A minibinder for a bacterial isochorismatase-like protein, step by step

The target was a bacterial isochorismatase-like domain-containing protein: MFVSNIQNIGSGITHLHPWRISPGERRTTINTRVWDAFLTEQDKAHLAASAPTRRRGFGKKPAVLSVDNYRKALGDKPEPLLESIRTWPASTGLAGWEAADRIAELLTIARAAAIPVIHLTGLAEEESGIPAWAAKLGGRHGLNGQSPEQLDRHRRRFDFIDQAAPLPGEVVLKKTAPSGFFGTPLLSHLIAEGIDTLIVCGESVSGCIRATVTDGCAYRLHMIVVEECVYDRHEACRAINLFDIDQKYGDVLPLSEVIDWITGYSNDTLRSQADTAPQHAQSPS

The starting design was a 66-residue minibinder: MTEQEKRQSASFGRLLGELTPEKKERLFALFFRAAGMTEEDVAGAPSRDDAANYAFIHLYQAFMRQ

The predicted pose of the binder on its target:
């Protein structure tokens, strides 16, 4: 129906007209992406002059990957960032707790659809003897002279928040590096289960999320980052790393779109199981 | 409801506002099935959105605690 109107836009500022939009192919609103405010005019011009990126999309068999949804990043209660860091120096404050609410929605929906949830957390140095990877970040503190409350917080730093607590039977992996794949059995588990798609939530966008998505892309997995379900300590870090992920390594999608895919996947799975199940077979409940 | 459950219910309500009616009904079907809600249970709620919120909170609490 439409010839691209981009080629016929001849009025006004010409360098602002040469983009291509077909009636049936709309990107998520161009002016509402979280990274737009952080791009220079030259960055935007470069994007407009380049071929549009394409979503790789979902594969056939998903798991949710819940990355580092633990006390170190969130603390024990929602607090403004500058208050929270007084007790939890690596806290993400209220932005992290807003994401935690959306993560609880994602996990509830995924579990209702019988999608496996895989949890990542840190392997504590006092547990393994393996030095922390984040020595550059200044997160290692001497424990001498600390109050009982400070010692308690240190012991709990890698404990999951309630909103992201594992269920019995859900896989939990402890890692010593930013990527969830580095030095863990994550890849072998995905291969054994035939999982080709990871729906990713957690923190931090610039750290463990970014590293894990990069590795997942390298393994040719479909990497889906749920925009409202990932968080960081600095908004610029979140925004620019989501931009780079969406350009190069995976798809950054709104939660509403991920939910829509999950409901479709659940319906297709129920039809497939009914078609192949023995007549007298019944689902365990 | 606890204060945490109220917070989570409000967040779920905002999520429902992000969905088209067709997408909402697919999500509702998933939740009603997973929560074991009958047609009578759903009809007894003030609205389908309220029934879905109830199912969500029930599932959330069941999963969150075990």
């Amino acid at each position: 129906m439409f010839v691209s109107n981009i080629q016929n836009i001849g009025s006004g500022i010409t360098h602002l007209h040469p983009w291509r939009i077909s009636p049936g192919e709309r990107r998520t609103t161009i002016n509402t992406r979280v990274w737009d405010a952080f791009l220079t005019e030259q960055d935007k011009a470069h994007l407009a002059a380049s071929a549009p990126t394409r979503r790789r999309g979902f594969g056939k068999k998903p798991a949710v990957l819940s990355v580092d949804n633990y006390r170190k990043a969130l603390g024990d209660k929602p607090e403004p960032l500058l208050e929270s860091i007084r007790t939890w120096p690596a806290s993400t404050g209220l932005a992290g707790w807003e994401a935690a609410d959306r993560i609880a929605e994602l996990l509830t929906i995924a579990r209702a659809a019988a999608i496996p949830v895989i949890h990542l957390t840190g392997l504590a140095e006092e547990e393994s003897g393996i030095p922390a990877w984040a020595a550059k970040l200044g997160g290692r503190h001497g424990l001498n002279g600390q109050s009982p409350e400070q010692l308690d917080r240190h012991r709990r730093r890698f404990d999951f928040i309630d909103q992201a607590a594992p269920l019995p039977g859900e896989v939990v992996l402890k890692k010593t590096a930013p990527s969830g794949f580095f030095g863990t059995p994550l890849l072998s588990h995905l291969i054994a289960e035939g999982i080709d798609t990871l729906i990713v939530c957690g923190e931090s966008v610039s750290g463990c999320i970014r590293a894990t998505v990069t590795d997942g892309c390298a393994y040719r997995l479909h990497m889906i980052v749920v925009e409202e379900c990932v968080y960081d300590r600095h908004e610029a870090c979140r925004a620019i790393n989501l931009f780079d992920i969406d350009q190069k390594y995976g798809d950054v999608l709104p939660l509403s779109e991920v939910i829509d895919w999950i409901t479709g996947y659940s319906n297709d799975t129920l039809r497939s199981q009914a078609d192949t199940a023995p007549q007298h077979a019944q689902s365990p409940s | 409801m606890t204060e945490q459950e109220k917070r989570q219910s409000a967040s779920f309500g905002r999520l429902l506002g992000e969905l088209t009616p067709e997408k909402k009904e697919r999500l509702f079907a998933l939740f009603f099935r997973a929560a074991g809600m009958t047609e009578e249970d759903v009809a007894g709620a003030p609205s389908r959105d309220d029934a879905a919120n109830y199912a969500f909170i029930h599932l959330y609490q069941a999963f969150m605690r075990q």

The site was mostly helical. Binder helix 1 met the target's charged D101, R102 and E105 and reached across to L255 and I259. Helix 2 covered a largely nonpolar patch around target I109, A112 and A113, while helix 4 ran along A104, T108 and R111 toward the loop residues D162 and L167.

All structures and binding changes here were computed, and none was checked by experiment. Each step made one mutation in the parent, meaning the best design up to that point.

In step 1, the E18Q variant's predicted affinity sank far below the parent's. E18, on binder helix 1, had formed a salt bridge with target R102 while lying near the like-charged E228. Glutamine removed that possible repulsion and kept a hydrogen bond to R102, but the binder shifted and its Q8 lost a hydrogen bond to the backbone of target D101. The charge pair was apparently worth more than the relief from E228. E18 stayed.

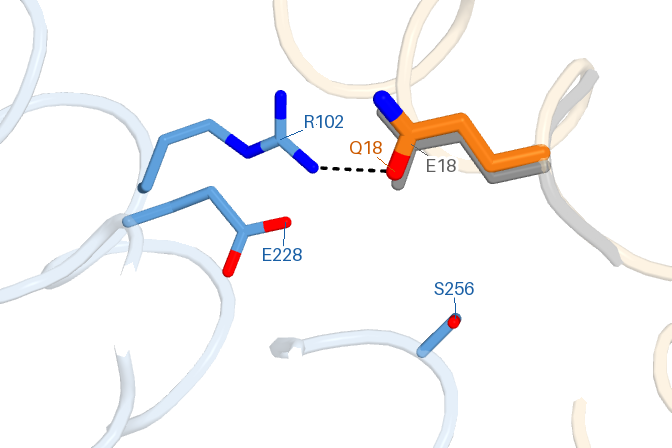
E18Q beside target R102, E228 and S256, with the old side chain gray, the new one orange and target residues blue. Throughout, dashed lines are the polar contacts of just the one model drawn; the text goes by what most predictions agree on, which may be fewer bonds.

Step 2 was F63A: a better binder, by prediction. The phenylalanine on helix 4 had rested against target T108, R111 and L167, and alanine only grazed the latter two. Elsewhere, binder S11, R26 and L59 gained contact with target D101, T263 and T108, respectively. A bulky ring can make contacts of its own while holding its neighbours off the surface, which may have happened here. F63A was carried forward.

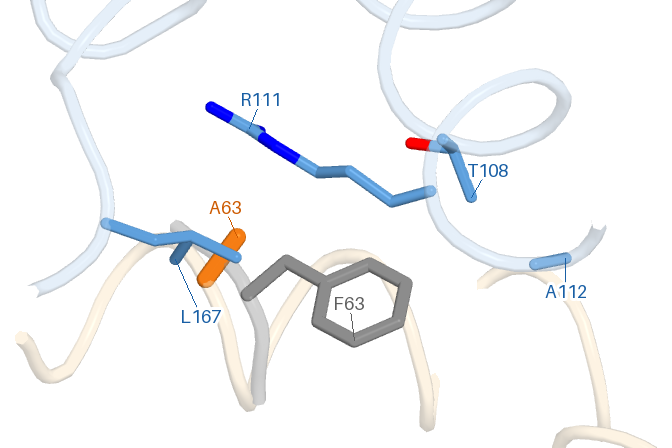
F63A with target T108, R111, A112 and L167.

The thing to know about A34M, step 3, was that it weakened the modelled interaction. Methionine at this helix 2 position lay against target A112, just as alanine had, and found no new partner. Meanwhile, binder S11, R26 and F31 lost their packing against target D101, T263 and T108. The longer side chain probably interfered with close seating, and it was dropped.

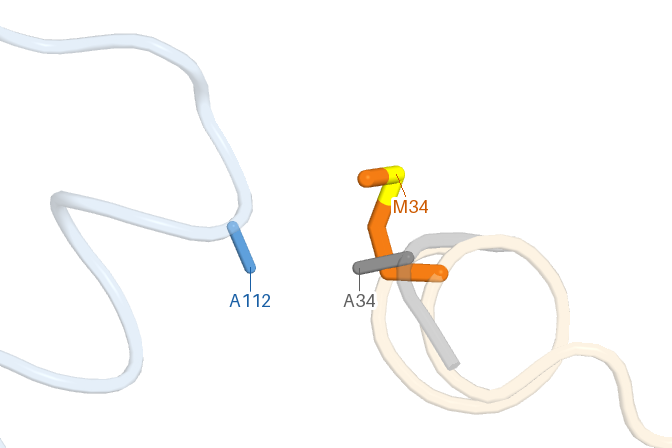
A34M next to target A112.

With F12A in step 4, the complex was expected to form far less readily. F12, on helix 1, had hydrogen-bonded to target E105 through its backbone, which alanine could in principle also do. Yet the variant could not be placed reliably on the target, so that contact did not explain the result. The ring may have supported the binder's own fold. The parent kept F12.

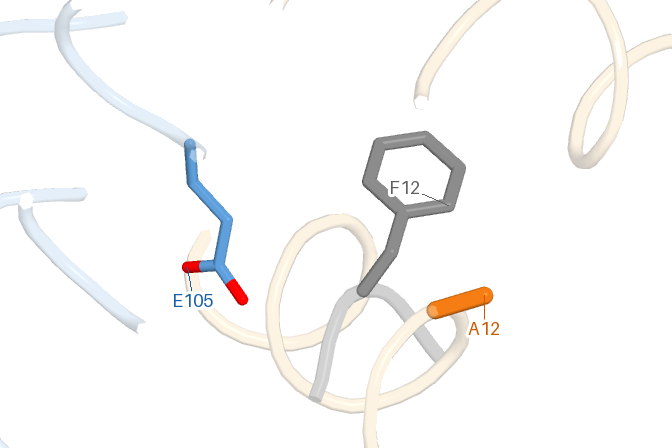
F12A laid onto the parent's pose, with target E105.

In step 5, the Y60M variant's computed affinity stayed about level with the parent's. The helix 4 tyrosine had leaned on target A104, whereas methionine only brushed A104 and T108. Binder R7, Q8 and S11 also gave up contacts with target D101. These losses carried no clear cost, a reminder that contacts are not all equally valuable. Y60 was retained.

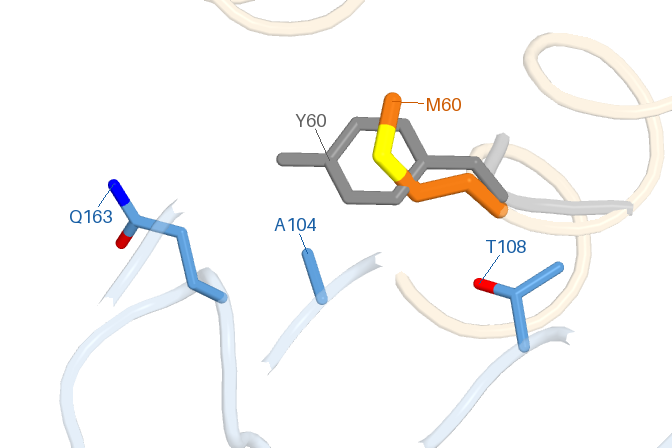
Y60M with target A104, T108 and Q163.

Step 6 was Q8I: essentially no change in predicted binding. On helix 1, glutamine's hydrogen bond to the backbone of target D101 gave way to isoleucine packing against D101 and A104, and binder S11 lost its contact with D101. The nonpolar contact seemed roughly to repay what was lost. The parent was unchanged.

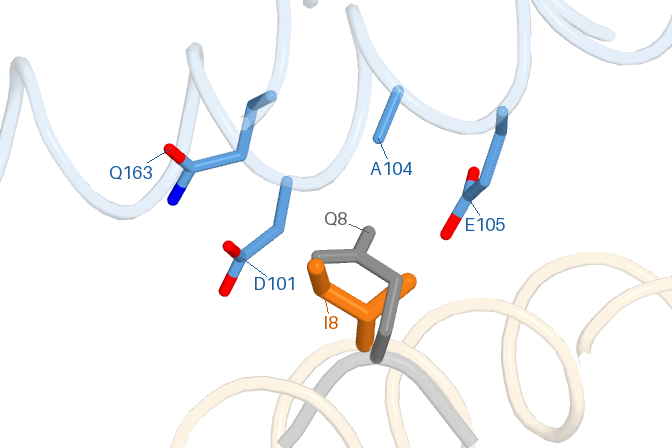
Q8I among target D101, A104, E105 and Q163.

The point about R7L, step 7, was that it weakened the predicted interaction. The helix 1 arginine had both lain against target D101 and formed a salt bridge with it. Leucine, shorter and uncharged, held no lasting contact with the target. Binder Q8 gained a hydrogen bond to target E105, while binder L59 came away from T108. The missing charge pair was the likeliest cause, and R7 stayed.

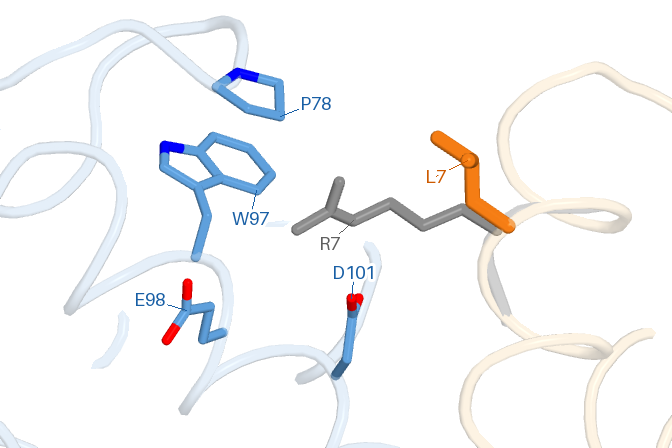
R7L with target P78, W97, E98 and D101.

Once the binder carried I57M, in step 8, its complex was predicted to form more readily. Neither residue at this helix 4 position touched the target consistently. Binder Q8 gained a hydrogen bond to target E105, and binder S11 lost its packing on D101. Flexible methionine may have adjusted how the binder's helices fitted together, but the contacts alone did not establish why it helped. I57M joined F63A in the parent.

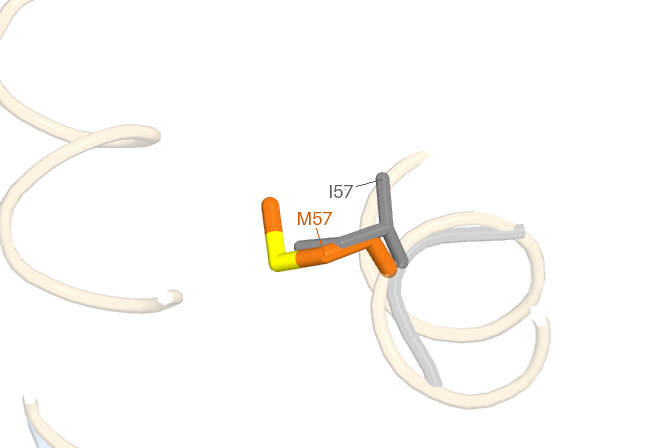
I57M, with no target residue near enough to be drawn.

In step 9, the Q61R variant's modelled affinity remained close to the parent's. Glutamine at this helix 4 position had no regular partner on the target, and arginine found none either. The added positive charge presumably had little to act on, and the mutation was not kept.

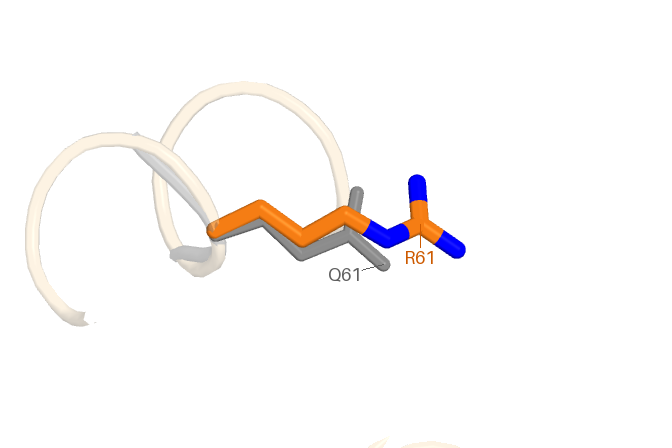
Q61R, with no target residue within drawing distance.

Step 10 was A34Y: a worse binder, as modelled. Tyrosine kept alanine's contact with target A112 and extended from helix 2 to R111 and P284 as well. Touching more of the target did not help. Together with A34M, this suggested that the position suited a small side chain that let the helices lie close. A34 remained.

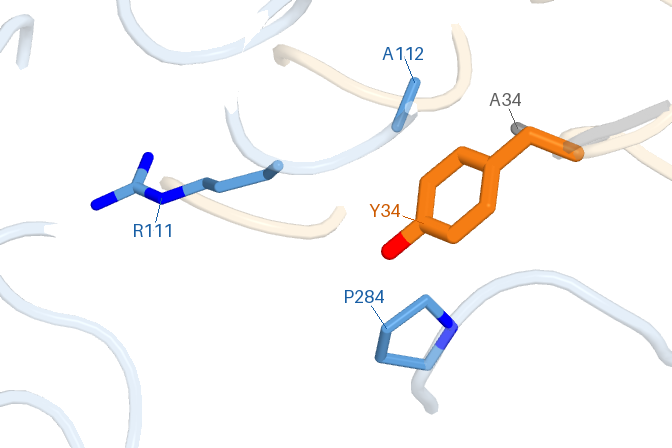
A34Y with target R111, A112 and P284.

Step 11 returned to R7L, now in the parent containing I57M, and it again weakened the computed interaction. The salt bridge to target D101 disappeared, and leucine made no stable contact in its place. Binder Q4 picked up a hydrogen bond to D101, but a neutral partner appeared to be a poor substitute for a charged one. The arginine was kept.

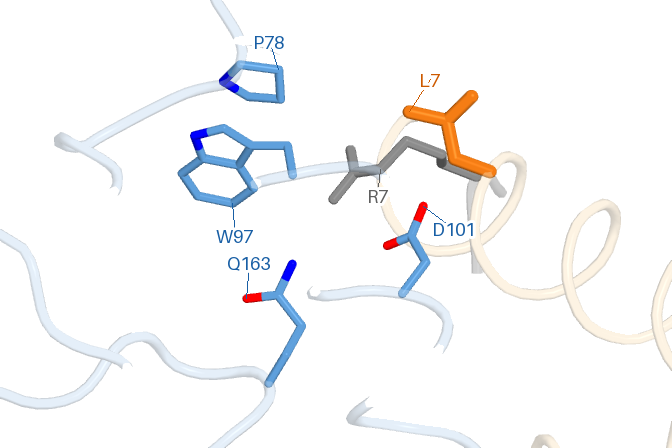
R7L with target P78, W97, D101 and Q163.

With Q66R in step 12, the complex was expected to form about as readily as before. The binder's terminal residue, just beyond helix 4, lay against target L167 and P168 as either glutamine or arginine. Both side chains have a hydrocarbon stretch that could serve this nonpolar contact, so the charge at the tip probably mattered little. Q66 stayed.

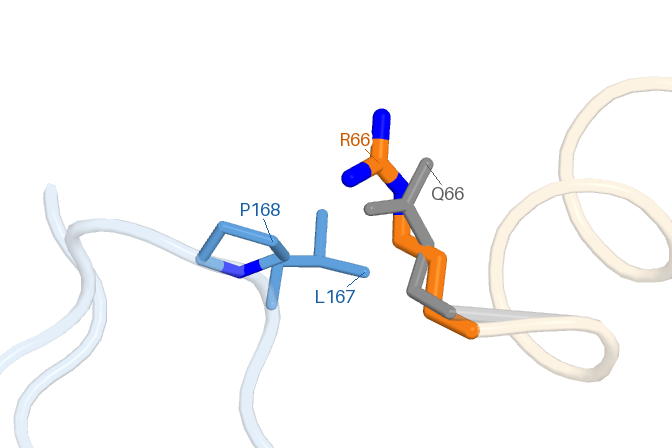
Q66R beside target L167 and P168.

In step 13, the A63I variant's predicted affinity fell below the parent's. Where alanine had only skimmed target R111 and L167, isoleucine pressed against both, and the binder shifted on the target. Isoleucine and phenylalanine had now each fared worse than alanine, supporting the inference that bulk here hindered the fit of helix 4. A63 was retained.

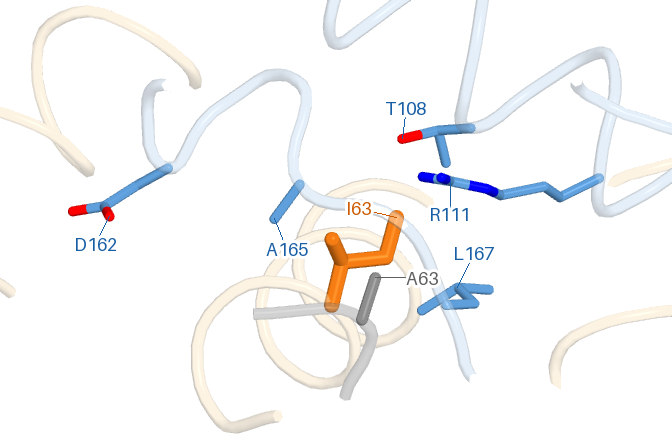
A63I with target T108, R111, D162, A165 and L167.

Step 14 was F31L: a better binder, according to the prediction. The helix 2 phenylalanine had covered target T108, I109 and A112, while leucine made only glancing contact with I109. Binder L15 gained contact with target S256, although binder R26 and L59 lost theirs with T263 and T108. A smaller hydrophobic residue may have eased crowding, but these mixed changes left the reason uncertain. F31L was carried forward.

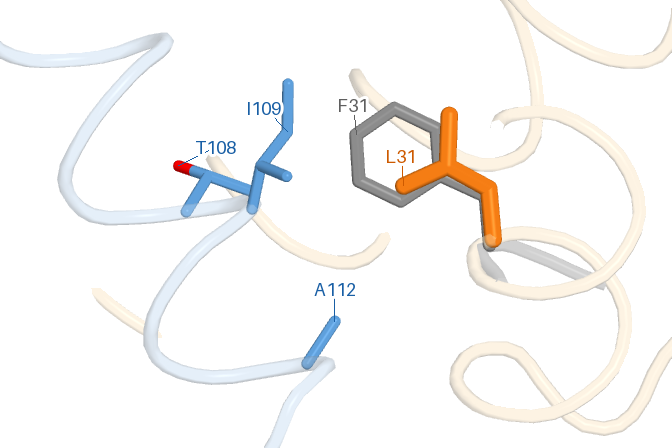
F31L with target T108, I109 and A112.

The best design overall was F31L+I57M+F63A, with a confidently modelled interface and far better predicted binding than the start: MTEQEKRQSASFGRLLGELTPEKKERLFALLFRAAGMTEEDVAGAPSRDDAANYAFMHLYQAAMRQ

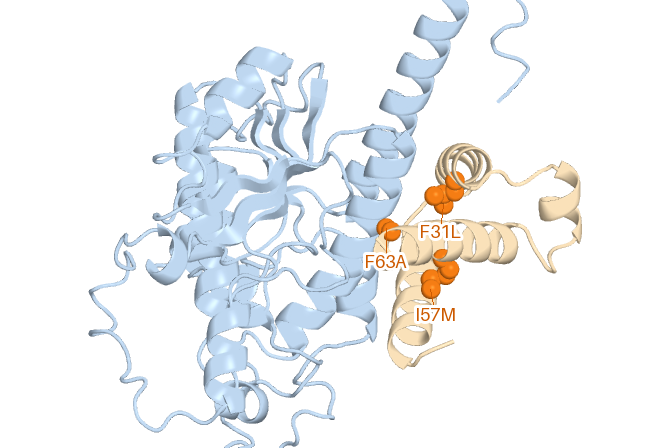
The final complex, with the target pale blue, the binder pale orange and the side chains changed by F31L+I57M+F63A as orange spheres.

Against this target, the predictions favored complementary charges on binder helix 1: a positive R7 for target D101 and a negative E18 for R102. Binder Q8, S11 and the F12 backbone supplied hydrogen bonds to target E105. Binder L15, L19, L27, L30, F56 and M64 provided hydrophobic packing, and R26 paired with target D260, although none of these packing residues, nor R26, was varied. Binder positions 8, 60, 61 and 66 tolerated the substitutions tried.

Facing the target's T108 to A112 stretch, the predictions favored modest side chains, with alanine at binder positions 34 and 63 and leucine at 31. They also preferred methionine at 57, away from direct contact. The changes to avoid were neutralizing R7 or E18, stripping the ring from F12, and adding bulk at 34 or 63, even when the larger residue touched more of the target.